User: The target is the putative sulfurtransferase DsrE: MRYALLVQGAPYSSQASHSALRFAAALLARGHHLACVFFYHDGVYNAARLAAPPQDEPHLLDAWRRLSEEHGTQLQVCIAAALRRGLLDEREASRHGKSGHSVEPPFELTGLGQLIDLGLGVDRLVTFAP

The starting antibody Fv is: VH: QVQLVQSGAEVKKPGASVKVSCKASGYNLTTYVLHWVRQAPGQGLEWMGYINSRNDIIKYNEKFKGKATMTSDTSASTAYMELSSLRSDDTAVYYCARKEDLLYFAFAYWGQGTTVTVSS VL: DIVMTQSPSTLSASVGDRVTITCKASQSVSTSLAWYQQKPGKAPKLLISDASSLQSGVPSRFSGSGSGTEFTLTISSLQPDDFATYFCQQYKTSTSTFGQGTKLEIK

The two are predicted to dock like this:
């Protein structure tokens, strides 16, 4: 079965991101396919490379990156939500005259149209809201 | 219950190749990536890369690109690593290893190791 | 690549001693660090994951601590079975790296 996840909650302010990550691991361990994880609203903070939580806390970004690298899962970040929150990739940082960027591969900034197109190619879309 | 059983020791001449196998049991080989790690005599451990046998995603440590080729046969529940153009500094013990689960990244399961000796 | 440096390279100790082995990372690895024990001719055995999480079946005399760039493995009361080589490993980055090892020998 092909899955996509929609993650709407930030890793620091709700359990939505942790629940989504555990669900992703469980579905992969059961032999399902995780095509895509969409980060929307405050969920875009999962892609914040420059976040500096206390060094004794796990970084959920690392877990998402590992799943994408090892299993081919696409990590899609809503571009409008990300840019509004100061989360730019290298291209967008250059376009907006910023001196740094937060978003790097395997996380990709995407528009809502691409999110809809990818969602149409899956059997299940599961939402994790704050 | 998870077991990784590797092929036996190999002695090779410089310039030859060797193919090491790692047979997985107690789990589905396609569910977890399989890592390869080497240990030269009297030295520490070096991560070589991994293979995802479900979709053939392969990641090599840059140091071993061109030296190592990772493959798998899912019907035999077996992963392989081939070392080409062997040199004396390829003499090492080669391990396959697997993480505990998809969220924990330390190597909980190891093969017994395959000693590859390259000598004239 | 993140360089992992262990100290000491060799440690001589007696049964009953408290021993501490350190591992230093060239940049922060947060808590993405494991400790392994390896006996001659054997594969490494995972002792501790995520800096401080003790693996099932590992004696409670083993403990890990630290975060960021500096980590310790402690054996509170050394037993005969504990004479081995110990390795740390970071898995923060895609290219995982290991420390060079610490050989724990009987005094």
């Amino acid at each position: 079965m092909r899955y996509a996840l929609l993650v709407q909650g930030a890793p620091y302010s709700s359990q939505a991101s942790h629940s989504a990550l555990r669900f992703a691991a469980a579905l992969l361990a059961r032999g399902h396919h995780l095509a895509c994880v969409f980060f929307y609203h405050d969920g875009v903070y999962n892609a914040a490379r420059l976040a500096a939580p206390p060094q004794d806390e796990p970084h959920l970004l690392d877990a998402w990156r590992r799943l994408s690298e090892e299993h081919g899962t696409q990590l899609q970040v809503c571009i409008a939500a990300a840019l509004r929150r100061g989360l730019l990739d290298e291209r967008e940082a250059s376009r907006h005259g910023k001196s740094g960027h937060s978003v790097e591969p395997p996380f990709e900034l995407t528009g809502l149209g691409q999110l809809i197109d990818l969602g149409l190619g899956v059997d299940r879309l599961v939402t994790f809201a704050p | 219950q998870v077991q990784l059983v590797q092929s036996g020791a190999e002695v090779k001449k410089p310039g030859a190749s060797v193919k090491v196998s790692c047979k997985a049991s107690g789990y589905n080989l396609t569910t977890y990536v399989l890592h390869w790690v080497r240990q030269a005599p009297g030295q520490g451990l070096e991560w070589m890369g991994y293979i995802n046998s479900r979709n053939d995603i392969i990641k090599y440590n840059e140091k071993f690109k061109g030296k190592a080729t990772m493959t798998s046969d899912t019907s035999a529940s077996t992963a392989y690593m081939e070392l080409s153009s062997l040199r004396s500094d390829d003499t090492a013990v080669y391990y396959c290893a697997r993480k505990e689960d998809l969220l924990y990244f330390a190597f909980a399961y190891w093969g017994q190791g395959t000693t590859v000796t390259v000598s004239s | 690549d993140i360089v992992m440096t262990q100290s000491p390279s060799t440690l001589s100790a007696s049964v009953g001693d408290r021993v501490t082995i350190t591992c230093k990372a060239s940049q922060s690895v947060s808590t993405s660090l494991a400790w392994y024990q390896q006996k001659p001719g054997k594969a490494p055995k995972l002792l501790i994951s995520d800096a401080s999480s003790l693996q099932s079946g590992v004696p409670s005399r083993f403990s890990g601590s630290g975060s960021g760039t500096e980590f310790t493995l402690t054996i509170s009361s050394l037993q005969p079975d504990d004479f081995a080589t110990y390795f740390c490993q970071q898995y923060k980055t895609s290219t995982s790296t290991f420390g060079q090892g610490t050989k724990l020998e009987i005094k």

Where do they meet?

Model: Every structure and binding effect here is computed, not measured. Numbering runs sequentially along each chain; antibody residues carry VH or VL, and unlabelled residues are the target's. VH covers helical stretches at Leu21–Ala29 and Ala63–His71, while VL reaches the Gln55–His59 loop and the adjoining helix. The best design so far, initially this Fv, is the parent.

User: Does VH p.Val33His improve predicted binding?

Model: No, predicted binding is far worse. VH Val33 rests against Glu70, and the mutant has no reliable pose. The larger ring may not fit there.

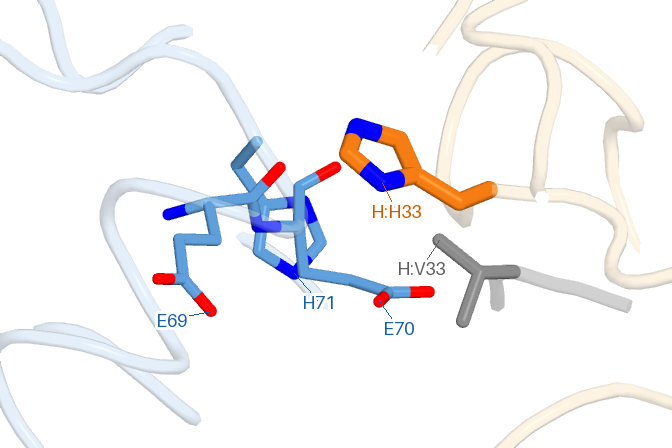
VH p.Val33His near Glu69, Glu70 and His71, with the old side chain gray, the new orange and target residues blue. Here and below, any dashes link polar atoms that lie close in one sampled model; the text goes by what most predictions agree on, which may be fewer bonds.

User: VH p.Tyr50Arg with VL p.Ser94Gly would impair modelled recognition. True?

Model: True, it is predicted to suffer severely. In the parent, VH Tyr50 lies against Glu70 and VL Ser94 hydrogen-bonds to Glu69. The mutant cannot be placed confidently, and neither substitution can be blamed alone.

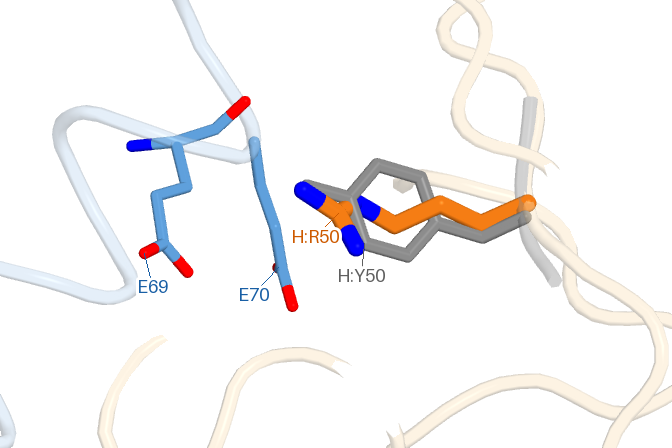
VH p.Tyr50Arg beside Glu69 and Glu70.

User: Are VH p.Tyr50Asn, VH p.Leu103Val and VL p.Tyr91His together an improvement?

Model: No, a large predicted regression, with no dependable pose. VH Tyr50 normally meets Glu70, VH Leu103 touches Leu21, Arg22 and Ala25, and the VL Tyr91 backbone bonds to Arg66. Shrinking all three side chains may cost packing.

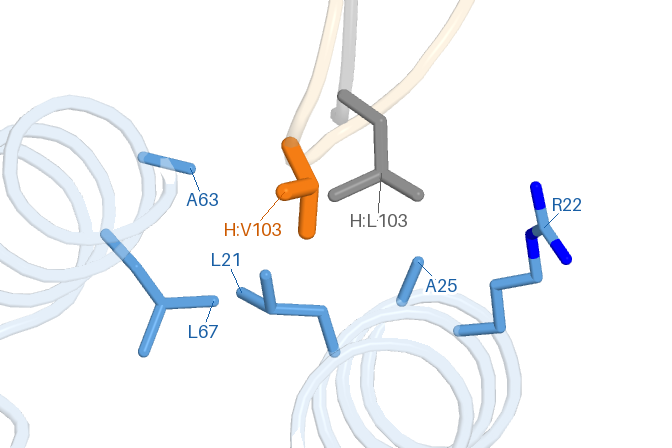
VH p.Leu103Val near Leu21, Arg22 and Ala25.

User: Is binding preserved with VH p.Thr31Asn and VL p.Ser30Tyr?

Model: Preserved and improved in the prediction, so this becomes the parent. VH Asn31 keeps threonine's contact with Ala29 and adds a hydrogen bond to its backbone. VL Tyr30 gives up serine's bonds to the Gln55 and Glu57 backbones and lies across Pro53, Pro54, Gln55 and His59; aromatic rings often pack well on proline.

Elsewhere, VH Tyr32 gains packing with Ala29 and VH Arg54 with Gly31, while VL Lys92 loses its bond to His59. Either substitution, or both, could drive the gain.

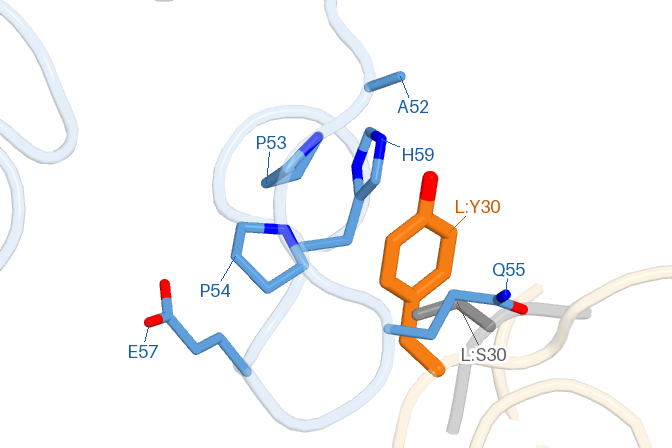
VL p.Ser30Tyr beside Pro53, Pro54, Gln55 and His59.

User: Do VH p.Asn31Phe, VH p.Phe105Asp and VL p.Thr93Gln together favour or disfavour binding?

Model: Neither, as modelled, so the parent stays. VH Phe31 trades the Ala29 contacts for Arg30 and Gly31, and the packing just gained by VH Tyr32 and VH Arg54 disappears. VH Asp105 still touches Arg66 and adds a salt bridge, but sits near the similarly charged Glu70. VL position 93 remains marginal. Gains and losses may cancel.

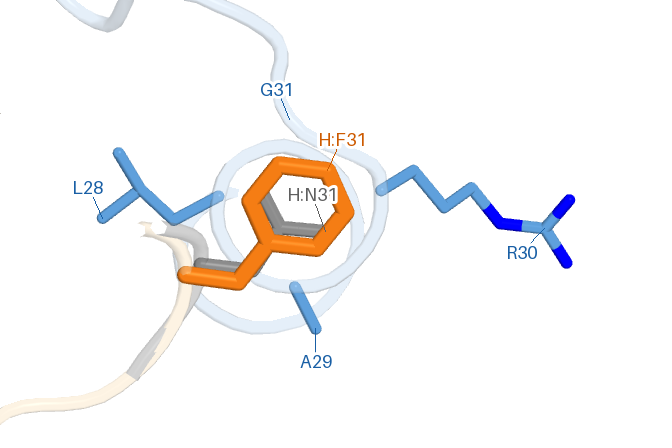
VH p.Asn31Phe near Ala29, Arg30 and Gly31.

User: VH p.Asn52Lys: gain, loss or wash?

Model: A predicted loss. Asparagine hydrogen-bonds to the Glu70 backbone, whereas lysine bonds to and leans on His71. VH Asn55 loses its own bond to His71, and VH Arg54 its Gly31 packing, suggesting that the longer chain unsettles this loop.

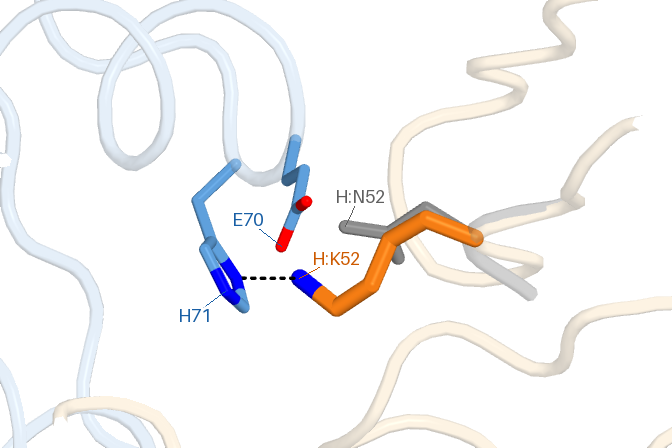
VH p.Asn52Lys beside Glu70 and His71.

User: Do VH p.Leu103Trp and VL p.Thr31Tyr make the antibody bind better?

Model: No, it is predicted to bind worse. VH Trp103 keeps Leu21 and Arg22 and also reaches His18. VL Tyr31 leaves Asp56 for Glu57, Pro58 and a bond to the His59 backbone. VL Ser67 picks up Gln55, but VL Tyr30 loses Pro54. The extra bulk may shift the fit despite the new contacts.

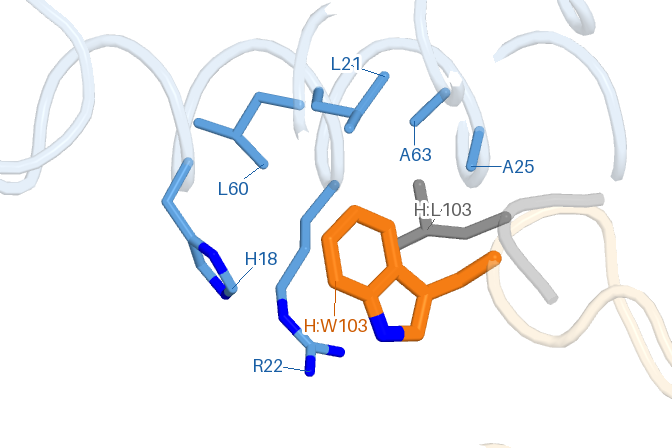
VH p.Leu103Trp near His18, Leu21 and Arg22.

User: VH p.Arg54Lys would impair recognition. True?

Model: Not true; predicted recognition stays steady, and the parent stands. Lysine keeps the hydrogen bond to the Gly31 backbone without arginine's packing there, which apparently matters little.

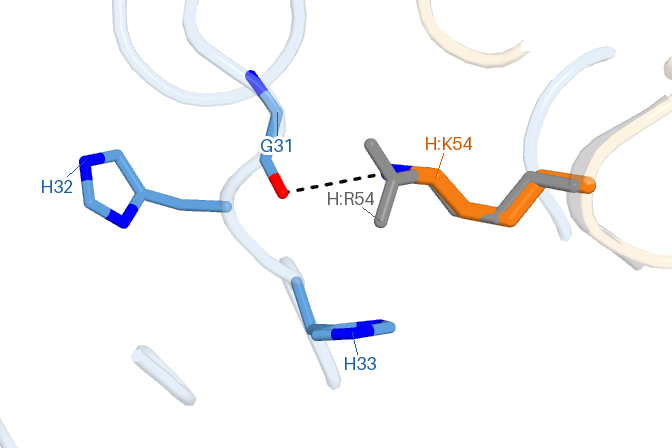
VH p.Arg54Lys beside Gly31, His32 and His33.

User: Does VH p.Ser53Ala represent an improvement?

Model: No; computed binding is neither better nor worse. Neither side chain touches the target consistently, and serine stays.

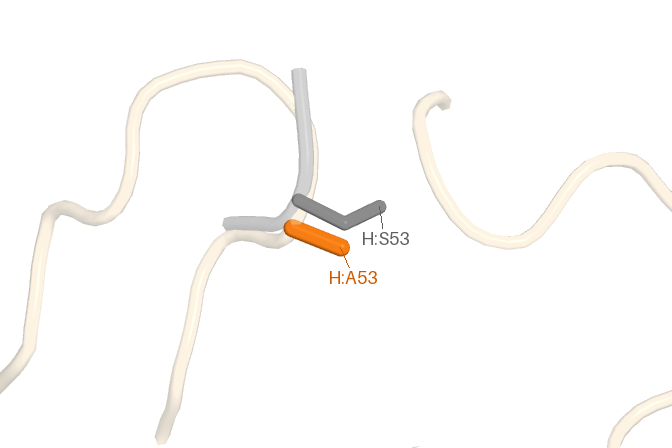
VH p.Ser53Ala, with no target residue close enough to draw.

User: Is binding preserved with VH p.Tyr50Gln and VL p.Tyr30Lys?

Model: No, it is predicted to fall sharply. The mutant removes one ring from Glu69 and Glu70 and another from the patch around Pro53, and finds no trustworthy pose. Either loss could be responsible.

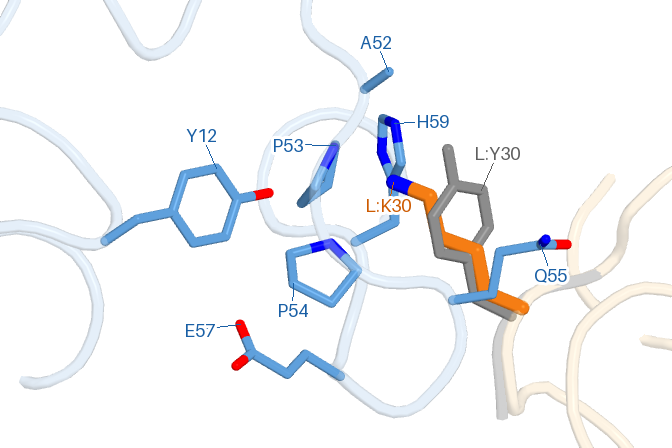
VL p.Tyr30Lys, laid onto the parent's pose, near Pro53, Pro54, Gln55 and His59.

User: Do VH p.Arg54Lys, VH p.Leu102Ile and VL p.Ser53Thr together favour or disfavour binding?

Model: They favour predicted binding, and all three enter the parent. VH Lys54 drops the Gly31 packing but bonds to the backbones of both Gly31 and His32. VH Ile102 touches Ala25, Leu28, Ala29 and His71, just as leucine does, and VL position 53 has no lasting contact either way. Since the lysine alone is neutral, the contacts do not clearly explain the gain.

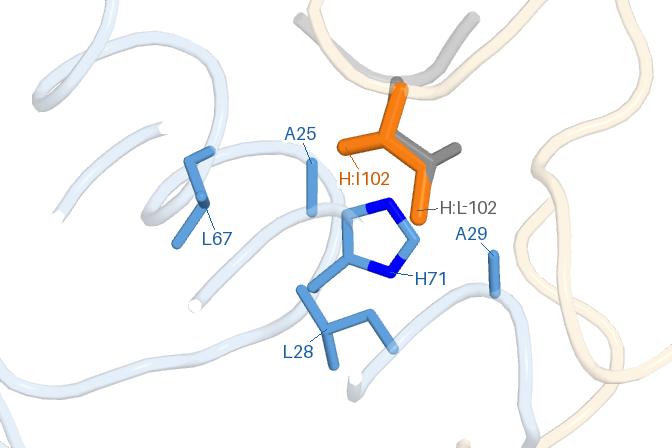
VH p.Leu102Ile among Ala25, Leu28, Ala29, Leu67 and His71.

User: VH p.Asn31Asp, VH p.Tyr32Arg and VH p.Tyr50Asn: gain, loss or wash?

Model: A modelled loss. VH Asp31 lets go of Ala29, VH Arg32 only grazes it, and VH Asn50 no longer reaches Glu70. The bonds from VH Lys54 to His32 and from the VL Lys92 backbone to Arg66 also go. The cost may be spread over these contacts.

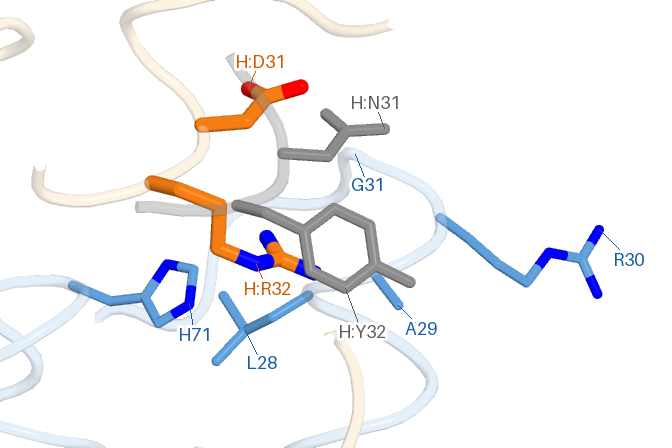
VH p.Asn31Asp and VH p.Tyr32Arg near Leu28, Ala29, Arg30 and His71.

User: Do VH p.Ser53Ala and VL p.Tyr91His strengthen binding?

Model: No, predicted binding stays about the same, so neither is kept. VH position 53 still lacks a stable contact. VL His91 retains the bond to Arg66, plausibly because it comes from the antibody's backbone. VL Ser94 loses a bond to Arg65, and VL Lys92 comes near that residue's positive charge, without evident net cost.

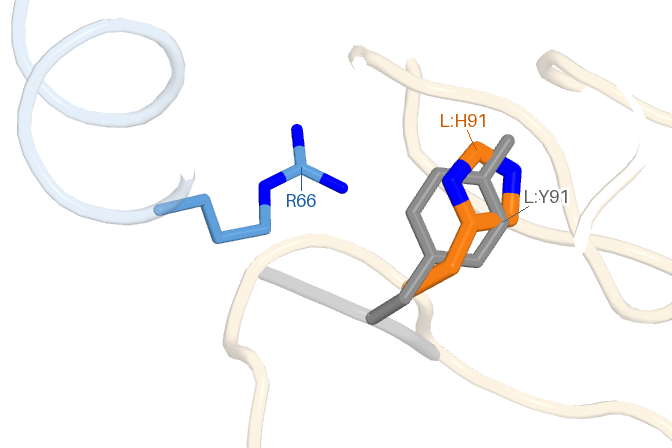
VL p.Tyr91His beside Arg66.

User: VH p.Val33Lys would impair recognition. True?

Model: True, predicted recognition is badly impaired, and no convincing pose emerges. Lysine might seem a natural partner for Glu70, which valine touches, but its failure alongside histidine suggests room only for a small, nonpolar side chain.

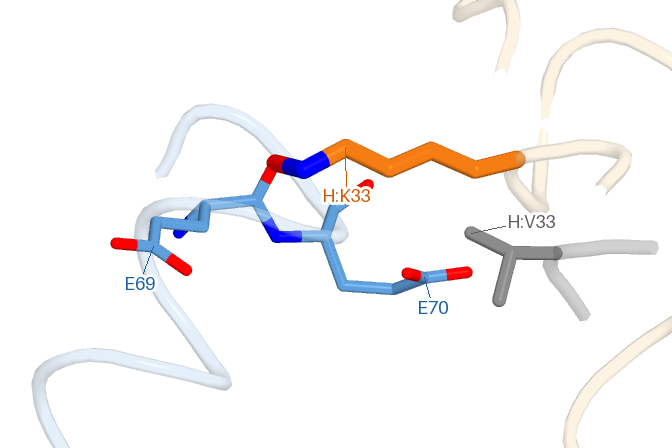
VH p.Val33Lys near Glu69 and Glu70.

User: Is VH p.Phe105Pro an improvement?

Model: Yes, a predicted improvement, and the new parent. Proline keeps the Arg66 contact and gives up Ala63. VH Ile102 moves off Ala25, Leu28 and Ala29 to rest on Leu67 and bond through its backbone to Arg66, while VH Asp101 takes up Ala25. Proline restricts the backbone, so it may hold CDR-H3 in a better-fitting shape.

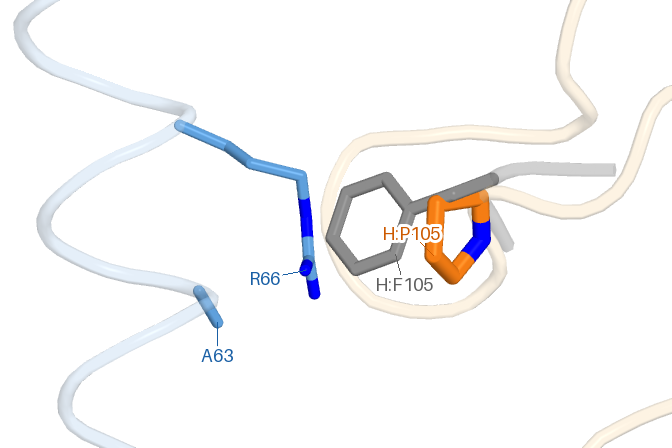
VH p.Phe105Pro beside Ala63 and Arg66.

User: Is binding preserved with VH p.Val33Arg, VH p.Leu103Gln and VL p.Lys92Arg?

Model: No, predicted binding is greatly reduced, and the pose is uncertain. In the parent, VH Val33 meets Glu70 and VH Leu103 meets Leu21 and Arg22, while VL Lys92 forms a salt bridge with Asp62 and bonds to His59 and Arg65. Earlier mutants make VH Arg33 a likely cause, though the other substitutions may contribute.

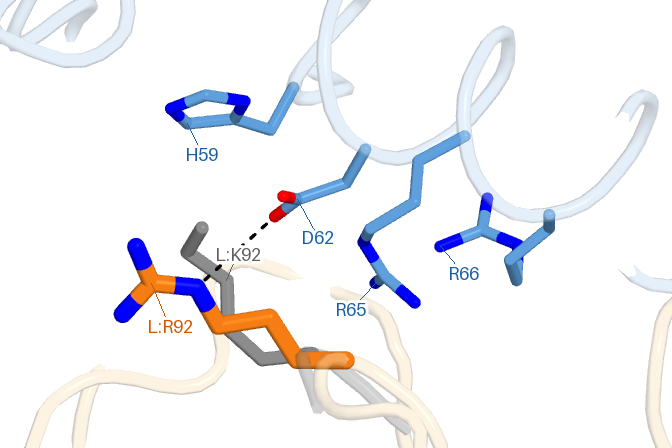
VL p.Lys92Arg near His59, Asp62, Arg65 and Arg66.

User: Does VL p.Thr93Leu favour or disfavour binding?

Model: Neither, by prediction, so the parent is unchanged. Threonine only brushes Arg65 and leucine makes no persistent contact, so little seems to be at stake.

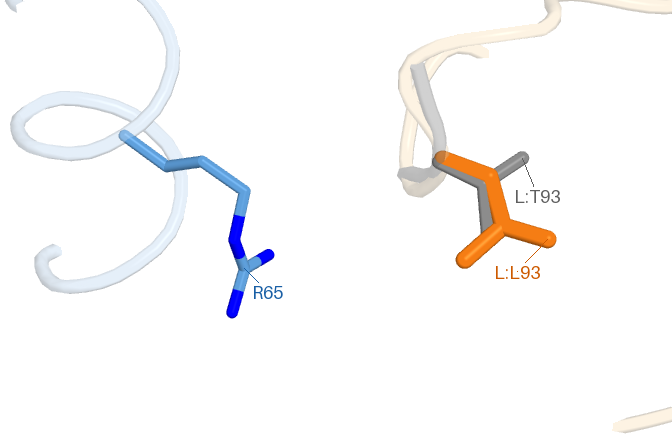
VL p.Thr93Leu near Arg65.

User: Which design comes out best, and what does this target want?

Model: The best carries VH p.Thr31Asn, VH p.Arg54Lys, VH p.Leu102Ile, VH p.Phe105Pro, VL p.Ser30Tyr and VL p.Ser53Thr. It is predicted to bind far better than the start, with a confidently modelled interface. Its sequence is: VH: QVQLVQSGAEVKKPGASVKVSCKASGYNLTNYVLHWVRQAPGQGLEWMGYINSKNDIIKYNEKFKGKATMTSDTSASTAYMELSSLRSDDTAVYYCARKEDILYPAFAYWGQGTTVTVSS VL: DIVMTQSPSTLSASVGDRVTITCKASQSVYTSLAWYQQKPGKAPKLLISDASTLQSGVPSRFSGSGSGTEFTLTISSLQPDDFATYFCQQYKTSTSTFGQGTKLEIK

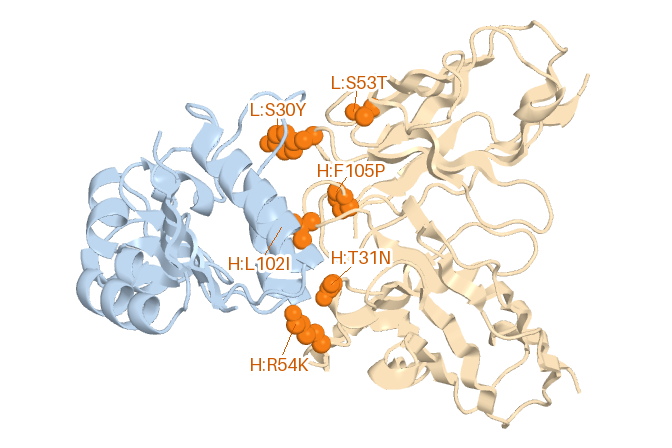
The final complex, with the target pale blue, the antibody pale orange and the side chains that differ from the start as orange spheres.

Around Glu70, the predictions favour small, nonpolar VH Val33, aromatic VH Tyr50 and short, hydrogen-bonding VH Asn52, beside a salt bridge from VH Lys99. In CDR-H3 they favour proline at VH 105 against Arg66, with aliphatic VH Ile102 on Leu67 and VH Leu103 on Leu21 and Arg22. At the edges, the favoured design bonds to the target's backbone through VH Asn31 and VH Lys54, lays the VL Tyr30 ring over Pro53 and Pro54, and pairs VL Lys92 with Asp62.

The predictions argue against large or charged residues at VH 33 and lysine at VH 52, despite the nearby glutamates. Every mutant replacing VH Tyr50 or VH Leu103 also fares worse, though always with other substitutions present. The changes tried at VH 53 and VL 93 make little predicted difference.